# Building a better antibody against a DUF721 domain-containing protein

Our target is a DUF721 domain-containing protein, and the binder is an antibody Fv, VH plus VL.

Target: MKRIKDILNSVIEDIGIKKRVEVAEFVNFAQDFFFRNFGEEITHLFVKKKVLFVGVKSPALRTELQMKKLYLINKVNQEFGKEVIEDIRFIRGK

Starting design: VH: QVQLQQPGAELVKPGASVKLSCKASGYTDELDTMNWVKQRPGQGLEWIGNVLPGFSYKNYNEKFKNKATLTVDTSSSTAYMQLSSLTSDDSAFYYCVRKGSGSLEYWGQGTLVTVSA VL: EIVMTQAAPSVPVTPGESVSISCRSSKSLVAINGYSSLNWFLQRPGQSPQLLIYRASNRASGVPDRFSGSGSETAFTLRTSRVEAEDVGVYYCMQSAQTPYTFGSGTKLELK

Predicted starting complex, target first:
């Protein structure tokens, strides 16, 4: 019984580590995905609570990307091979 | 696997305009830009600009901003570059180049534009 | 605009030799993804340019493993080992870190 509790806590910790690694891998992938397509327009990216935030310099490009967000969510998740994010928010670039 | 077809040559008069075509076939990704590159015979390469198919997003090299106009017809998978007010300095090979992998990967064979009186 | 400099306009080689071609940029080419956005192309006589290397060190599909790229930030090297006749042509570096994309002036690889 107490051995089972210790095993369960170790499994929970391993799952948490794997999730953090997956998000980090996704961020690296997403930086590459957006940079290779839009170059220096992309200033920064991060993930919070399954939302990918993408900084975009040009207001016009930011608006157009926002209009195509469902396409981009699906494309990014498909190319990564897992559904890591549920939404993308295009924010002001630095 | 991606192939880009360009006409081989165009002969045009000074002051006229020409519209160069680039038809893509094979697998294409609409998020990869279509780029245009100029090369005068025996000389180096100059990037003119690019367009992202399916978006209004375009970038021009400032040197070519008043010379070149880039468009895409996504229904026919054809990119176009119009060159205006042609002079002898515009005589060159013009390549269309589709981005792939992370760089300018897929090159057309180029169209030789000759501007002569 | 970022200036790309290839100091050597030509390099004579004997088949089977190894050669290096240098390229420098006027500004750092490191992108937000941590890679240097430096690309190498070979233009063989009468042909369109062919992508050899992207992100400073990644070989493009179908490029022989005798080609390798190295360097970061502002200084880059293309190396080819055991040069073959098909490697003759002009080698260009290009930065894609910011628009306008800019090419070096080229380095011609010639057989002796």
């Amino acid at each position: 019984m107490k051995r089972i509790k210790d095993i369960l806590n170790s499994v929970i910790e391993d799952i948490g580590i794997k999730k953090r690694v997956e998000v980090a891998e996704f961020v690296n992938f997403a930086q590459d995905f957006f940079f290779r397509n839009f170059g220096e327009e992309i200033t920064h990216l991060f993930v919070k609570k399954k939302v990918l935030f993408v900084g975009v310099k040009s207001p016009a490009l930011r608006t157009e990307l926002q209009m195509k967000k469902l396409y981009l969510i699906n494309k990014v998740n498909q190319e990564f091979g897992k559904e890591v994010i549920e939404d993308i928010r295009f924010i002001r670039g630095k | 696997q991606v192939q880009l077809q360009q006409p081989g040559a165009e002969l045009v008069k000074p002051g006229a305009s020409v519209k160069l075509s680039c038809k893509a076939s094979g697998y294409t990704d609409e998020l990869d830009t279509m780029n245009w590159v100029k090369q005068r015979p025996g000389q180096g390469l100059e990037w003119i600009g690019n367009v992202l198919p399916g978006f209004s997003y375009k970038n021009y090299n400032e040197k070519f901003k008043n010379k070149a106009t880039l468009t895409v017809d996504t229904s026919s998978s054809t990119a176009y570059m119009q060159l205006s007010s042609l002079t002898s300095d515009d005589s060159a090979f013009y390549y269309c180049v589709r981005k792939g992998s992370g760089s300018l990967e897929y090159w057309g064979q180029g169209t030789l534009v000759t501007v002569s009186a | 605009e970022i200036v790309m400099t290839q100091a050597a306009p030509s390099v004579p080689v004997t088949p089977g030799e190894s050669v290096s071609i240098s390229c420098r940029s006027s500004k750092s080419l490191v992108a937000i993804n941590g890679y240097s956005s430096l690309n190498w192309f070979l233009q063989r006589p009468g042909q369109s340019p062919q992508l050899l290397i992207y992100r400073a060190s990644n070989r493009a599909s179908g490029v022989p493993d005798r080609f390798s790229g190295s360097g970061s930030e502002t200084a880059f090297t293309l190396r080819t080992s055991r040069v073959e006749a098909e490697d003759v042509g002009v080698y260009y570096c290009m930065q894609s870190a910011q628009t306008p994309y800019t090419f070096g002036s080229g380095t011609k690889l010639e057989l002796k």

Every structure and every binding outcome I describe comes from a computer model's prediction, not from a measurement.

## 1. VH L31->N

We start in CDR-H1, with a single change to the starting design: VH L31->N. Residue numbers simply count along each chain. The result is a predicted loss, so the starting design stays the incumbent. In it, VH L31 sits against the target's F33, N37, Y71 and L72, a largely greasy patch. For N31 the model settles on no reliable placement, so there are no new contacts to read. A likely reason for the loss is polarity: asparagine offers this patch much less hydrophobic surface than leucine.

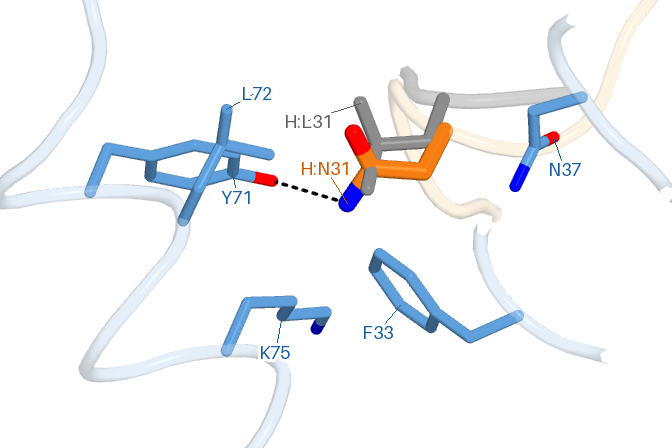
Close-up of VH L31->N, with the old side chain in gray, the new one in orange and the target's F33, N37, Y71, L72 and K75 in blue. Only one of the repeated predictions is pictured each time, with dashes for its possible hydrogen bonds; only those that persist from model to model count as bonds in the text.

## 2. VH G54->F

Next comes CDR-H2, where the change is VH G54->F, again on its own. This one is a predicted gain, and the variant becomes the incumbent. G54 has only a marginal contact with the target's K68. F54 lies against both K68 and Y71, and its backbone now hydrogen-bonds to K68. Neighboring VH F55 also picks up L72, while VH L31 lets go of L72, VH S56 loses a backbone hydrogen bond to E64, and VL N33 loses Q31. The gain probably reflects the large aromatic surface that glycine lacks.

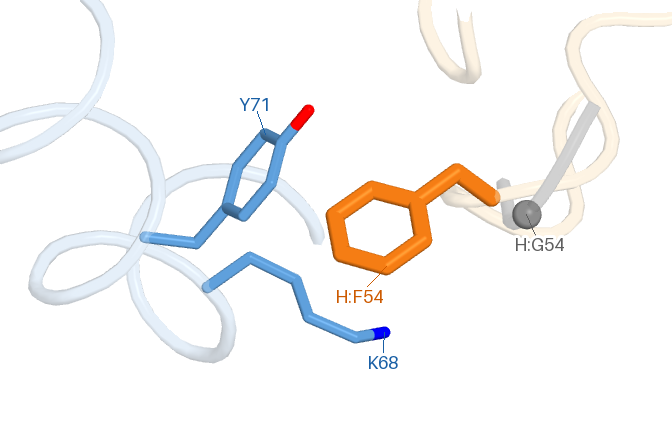
Close-up of VH G54->F beside the target's K68 and Y71.

## 3. VH F55->L with VL T99->I

This variant pairs VH F55->L in CDR-H2 with VL T99->I in CDR-L3. It brings a predicted loss, and the incumbent stands. L55 still touches the target's F38, E64, L65 and K68, but no longer L72. I99 keeps its hydrogen bond to E40, as it can, because that bond comes from the backbone. Elsewhere, the VH F54 backbone bond to K68 disappears, while VH L31 regains L72. Leucine's smaller, non-aromatic side chain may be part of the problem, but the pair can't tell us how the blame divides.

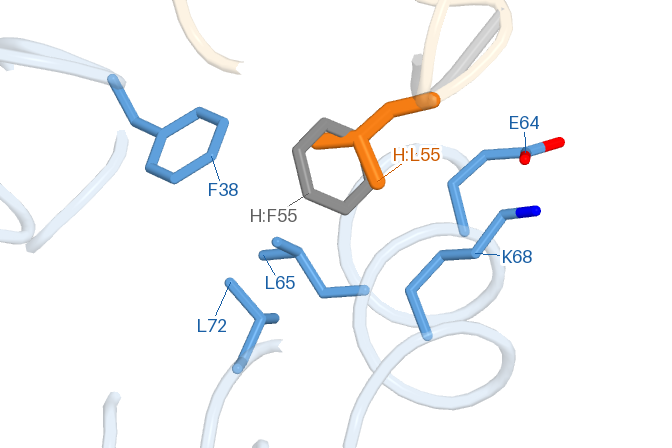
Close-up of VH F55->L and the target's F38, E64, L65, K68 and L72.

## 4. VH E30->R with VL A97->V

Here VH E30->R, in CDR-H1, travels with VL A97->V, in CDR-L3. Together they give a predicted gain, and both are carried forward in the new incumbent. The contacts don't make the case, though. E30 hydrogen-bonds to the target's Y71 and rests against it; R30 keeps only the second of those. V97, like A97, has just a slight brush with F35 and E40. VH K99 even loses its hydrogen bond to the backbone of R36. So the gain belongs to the pair, and its source stays open.

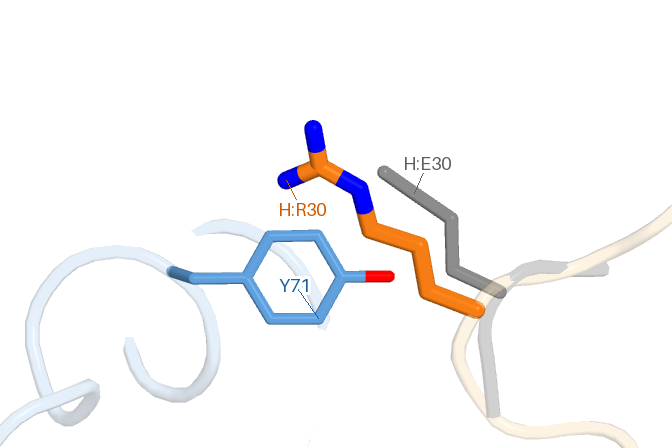
Close-up of VH E30->R next to the target's Y71.

## 5. VH S56->D with VL R55->L

Now a pair from the two second loops: VH S56->D and VL R55->L. The prediction barely moves, and the incumbent is kept. That is curious, because both residues lose their contacts. S56 sits against the target's E64, whereas D56 has no lasting contact; two negative charges would be expected to repel. R55 forms a salt bridge with the target's D32, which uncharged L55 cannot do. VH L31 gains L72, but VH F55 loses Y71 and VH Y57 loses E41. Nothing here shows why the total comes out level.

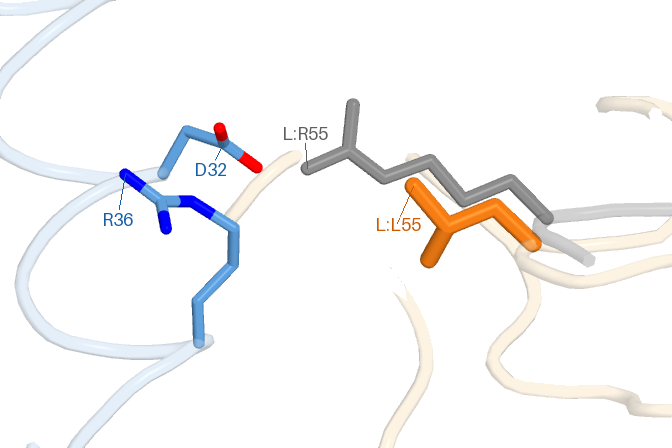
Close-up of VL R55->L near the target's D32 and R36.

## 6. VH D29->H with VL N33->A

This variant combines VH D29->H in CDR-H1 with VL N33->A in CDR-L1. It suffers a large predicted loss, so neither change is kept. D29 makes a salt bridge with the target's K75; H29 manages only a hydrogen bond. N33 hydrogen-bonds to the target's D32, and A33, with no polar group in its side chain, can only touch D32 and Q31. VL Y35 does pick up a hydrogen bond to D32, but VH L31 loses K75, F55 loses Y71 and S56 loses E64. Weaker polar pairing on both chains is a plausible reason, with the shares unknown.

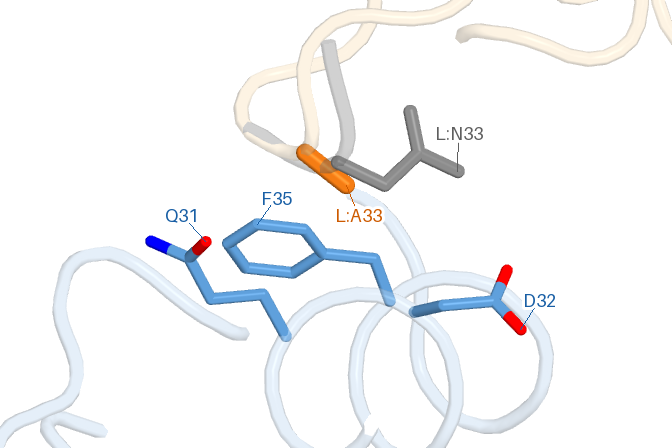
Close-up of VL N33->A and the target's Q31, D32 and F35.

## 7. VL S37->L with VL Q98->N

Both changes are now in VL: S37->L in CDR-L1 and Q98->N in CDR-L3. The outcome is a large predicted loss, and the incumbent holds its place. On contacts alone you might not expect it. L37 reaches the target's F35 more fully than S37 does, and N98 still rests against E40, as Q98 does. The one recorded loss is across the interface, where VH F55 drops Y71. That hardly accounts for a fall this size, so I leave it unexplained.

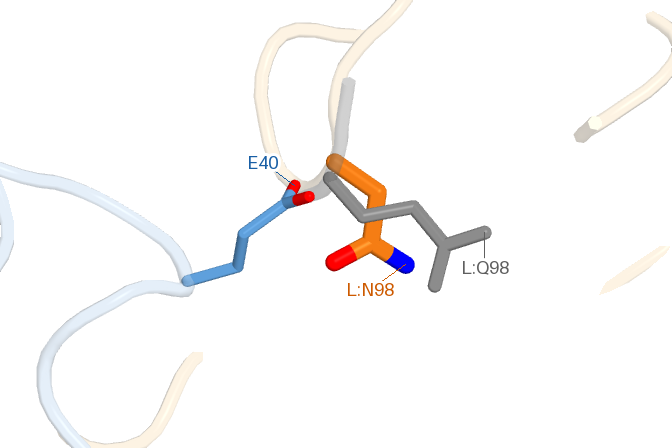
Close-up of VL Q98->N at the target's E40.

## 8. VH F54->Y with VL A31->L

We return to the phenylalanine gained earlier, with VH F54->Y, joined by VL A31->L in CDR-L1. Again the model gives a large predicted loss, and the incumbent is unchanged. Y54 has the same listed contacts as F54: the backbone hydrogen bond to the target's K68, and contact with K68 and Y71. L31 touches F35, just as A31 does. VL I32 loses I42. Tyrosine's extra hydroxyl or leucine's extra bulk might be unwelcome, but the contacts can't say which.

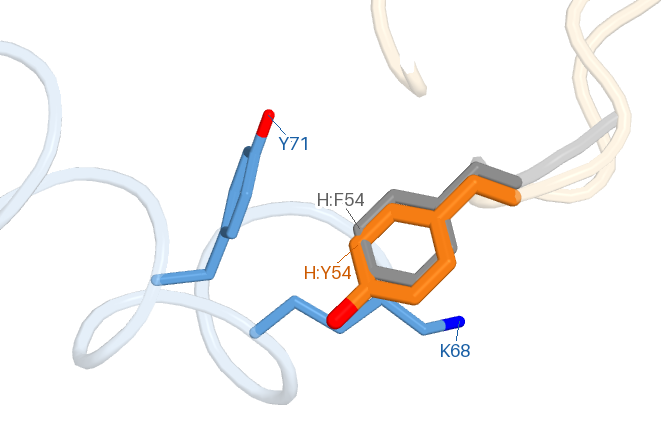
Close-up of VH F54->Y beside the target's K68 and Y71.

## 9. VH L31->D with VL S96->Y

VH L31 comes up again, this time as L31->D, together with VL S96->Y in CDR-L3. The pair takes a large predicted loss and is dropped. In the incumbent, L31 touches the target's F33, N37, F38, Y71 and K75; D31 keeps only N37. Y96 does gain a proper contact with F35, where S96 has a faint one. VH K99 also ends up near R36, positive beside positive. A charged side chain probably suits the greasy patch poorly, in line with the asparagine result, though S96->Y may share the blame.

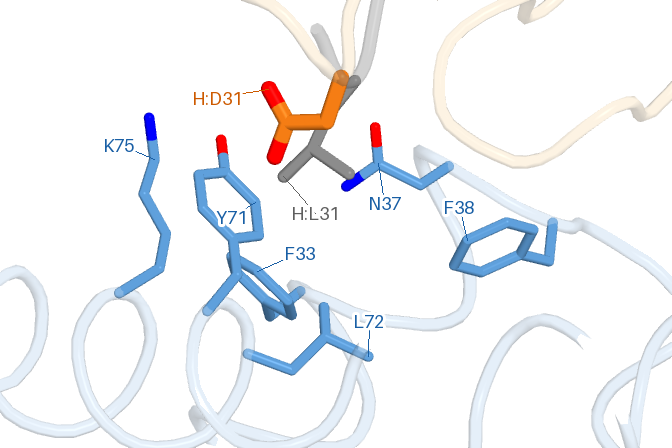
Close-up of VH L31->D and the target's F33, N37, F38, Y71, L72 and K75.

## 10. VH Y57->V with VL S96->G

The next variant carries VH Y57->V in CDR-H2 and VL S96->G in CDR-L3. It shows a predicted loss, and the incumbent remains. Y57 lies against the target's E41 and L61; V57 loses E41 and hardly meets L61. At VL 96, serine and glycine alike have only a passing contact with F35. Valine's smaller size is the likeliest reason, though the two changes were not separated.

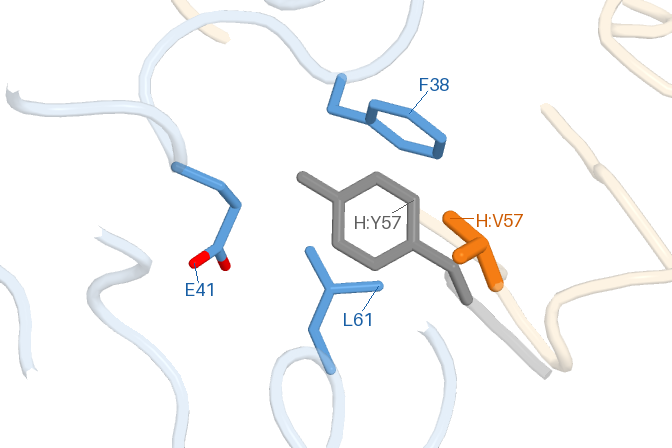
Close-up of VH Y57->V with the target's F38, E41 and L61.

## 11. VH F55->M with VL A31->Y

Two familiar positions meet here: VH F55->M and VL A31->Y. The result is a large predicted loss, and neither goes forward. M55 gives up the target's Y71 but gains E64, keeping F38, L65, K68 and L72. Y31 adds contact with I42, and a hydrogen bond to its backbone, to the F35 contact A31 already has. Against that, VH S56 loses E64, VL I32 loses F35, and VL N33 loses its hydrogen bond to D32. Losing the aromatic ring at VH 55 may matter, as it may have with leucine, but both tests came in pairs.

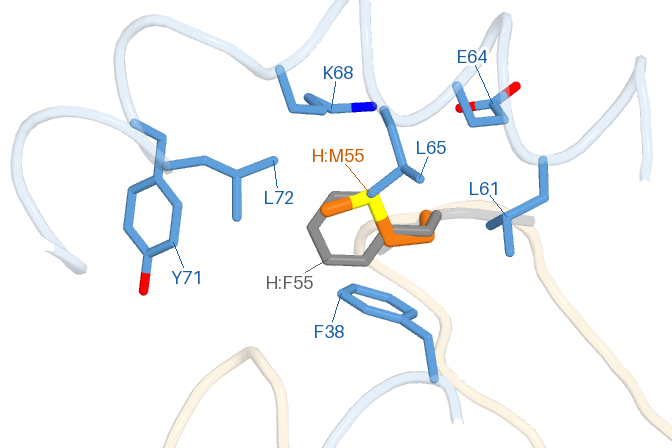
Close-up of VH F55->M and the target's F38, L61, E64, L65, K68, Y71 and L72.

## 12. VL S37->D with VL V97->G

Back in VL, S37->D in CDR-L1 is paired with V97->G in CDR-L3. This is another large predicted loss, so the incumbent keeps S37 and V97. Neither site has more than a light contact before or after: 37 with the target's F35, 97 with F35 and E40. What does vanish is the backbone hydrogen bond from VL T99 to E40. That may contribute, but it seems a thin explanation for so large a drop.

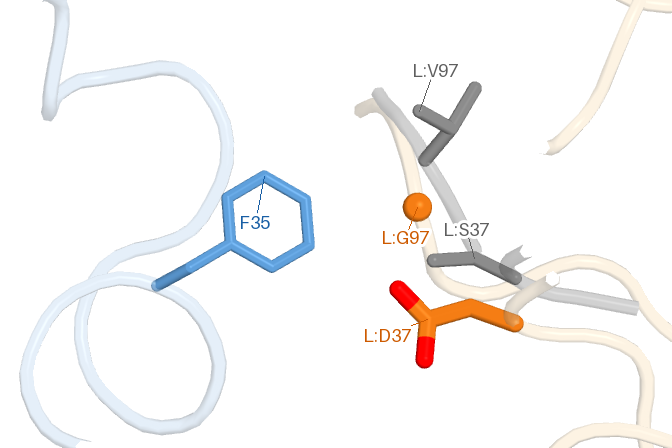
Close-up of VL S37->D and VL V97->G near the target's F35.

## 13. VH L52->T with VH F54->I

Two CDR-H2 changes come together: VH L52->T and VH F54->I. They bring a large predicted loss, and the incumbent survives. L52 sits on the target's F38, while T52 has no lasting contact. I54 keeps everything listed for F54. Around them, VH R30 loses Y71, S56 loses E64 and VL N33 loses contact with D32; K99 moves near the like-charged R36, and Y57 gains F38. Threonine is smaller and more polar than leucine, which may explain the lost F38 contact, but isoleucine isn't cleared either.

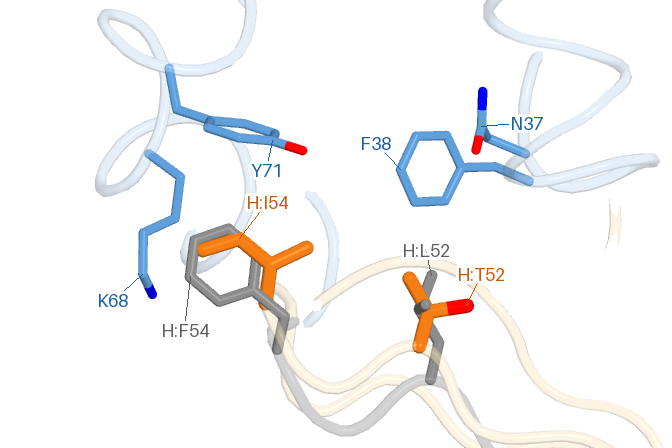
Close-up of VH L52->T and VH F54->I with the target's N37, F38, K68 and Y71.

## 14. VL Q98->Y

Now a change on its own, VL Q98->Y in CDR-L3. It gives a predicted loss, and Q98 stays. Q98 rests against the target's E40; Y98 only grazes it. With nothing else altered, the loss belongs to this change, and tyrosine's greater bulk is a reasonable suspect.

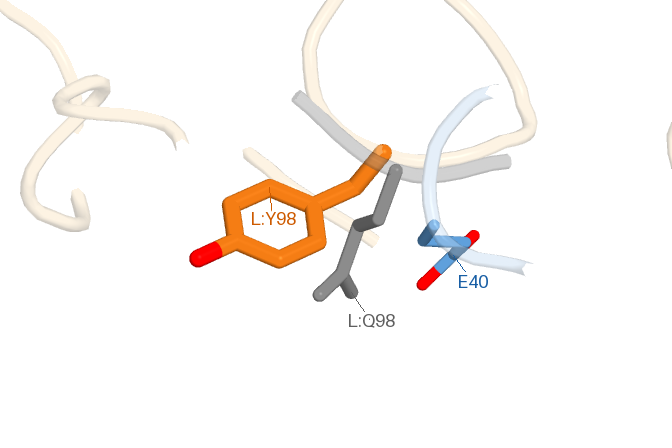
Close-up of VL Q98->Y at the target's E40.

## 15. VH T33->S with VH S101->K

This pair sits in VH: T33->S in CDR-H1 and S101->K in CDR-H3. It earns a predicted gain, and both changes enter the new incumbent. Yet neither position has a lasting target contact, before or after. The differences lie elsewhere: VH L31 regains the target's L72 and Y57 gains contact and a hydrogen bond with S58, while F55 loses Y71 and S56 loses E64. Any benefit is presumably indirect, and we can't divide it between the two.

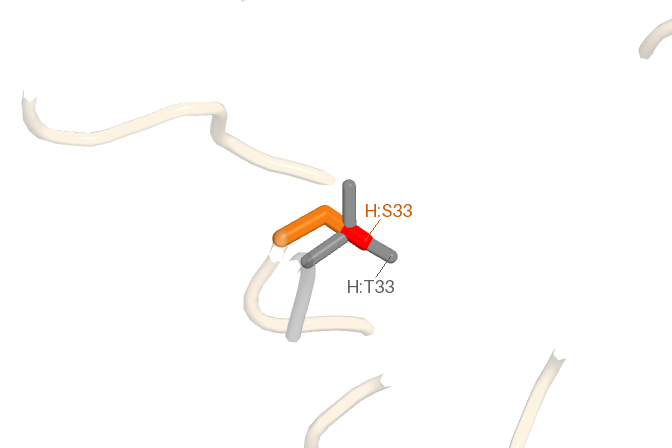
Close-up of VH T33->S, with no target residue close enough to be drawn.

## 16. VL S36->N

Here is a lone change in CDR-L1, VL S36->N. The prediction stays about level, and the incumbent is retained. Neither side chain has a lasting contact with the target, and the only shift is that VL N33 gains F35. Swapping one small polar residue for another, away from the target, would be expected to matter little.

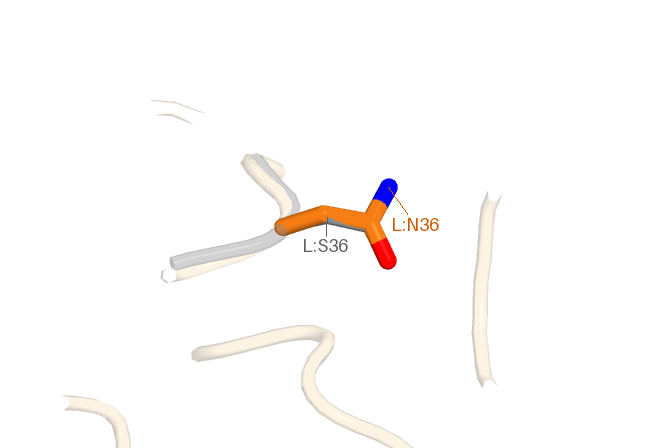
Close-up of VL S36->N, with no target residue close enough to be drawn.

## 17. VH D32->E

Another single change, VH D32->E in CDR-H1, makes no real predicted difference, so D32 stays. D32 has a faint contact with the target's N37, and E32 has none that lasts. The negative charge is preserved and little contact was at stake, which fits a flat result.

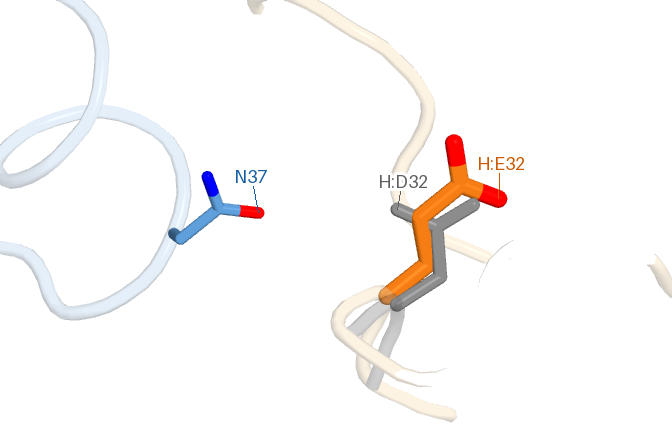
Close-up of VH D32->E near the target's N37.

## The best design

The best design is the incumbent from variant 15, a large predicted gain over the start. It carries VH E30->R, T33->S, G54->F and S101->K, plus VL A97->V.

Best design: VH: QVQLQQPGAELVKPGASVKLSCKASGYTDRLDSMNWVKQRPGQGLEWIGNVLPFFSYKNYNEKFKNKATLTVDTSSSTAYMQLSSLTSDDSAFYYCVRKGKGSLEYWGQGTLVTVSA VL: EIVMTQAAPSVPVTPGESVSISCRSSKSLVAINGYSSLNWFLQRPGQSPQLLIYRASNRASGVPDRFSGSGSETAFTLRTSRVEAEDVGVYYCMQSVQTPYTFGSGTKLELK

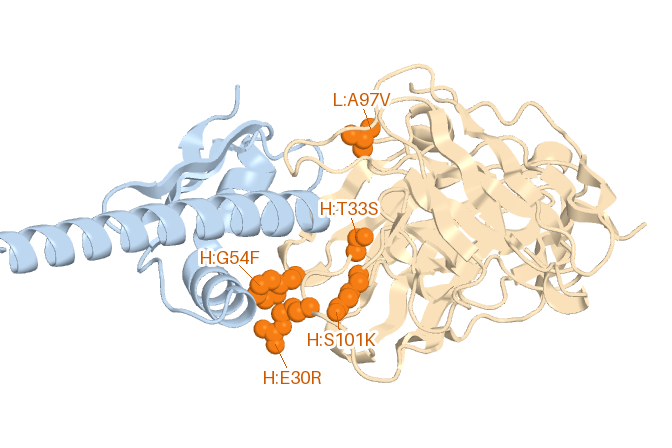
The whole final complex, target in pale blue and binder in pale orange, with the side chains that differ from the start as orange spheres.

## What this target wants from a binder

The predictions favor a greasy, aromatic VH surface framed by polar contacts. At VH 31, keep leucine against F33, N37, Y71, L72 and K75: asparagine alone brings a loss, and aspartate does worse in a pair. At VH 54, phenylalanine is the clearest improvement, seen in isolation over glycine; tyrosine and isoleucine both appear in losing pairs. Phenylalanine at 55, tyrosine at 57 and leucine at 52 also look worth keeping, with the same caution about pairs.

Around that core, the model favors charge and polarity that match the target: VH D29 facing K75, VH K99 reaching the backbone of R36, and VL N33 meeting D32. VL R55 also pairs with D32, but losing it alongside another change costs nothing overall. In VL, small A31 and I32 sit by F35, and Q98 suits E40 better than tyrosine does.

What to avoid, then, is a polar or charged residue at VH 31, and, more tentatively, smaller or non-aromatic replacements at VH 55 and 57. Be careful, too, at VL 37, where leucine and aspartate both sit in variants with large predicted losses. And don't judge by contacts alone: two of the three predicted gains here came from pairs whose own contacts don't explain them.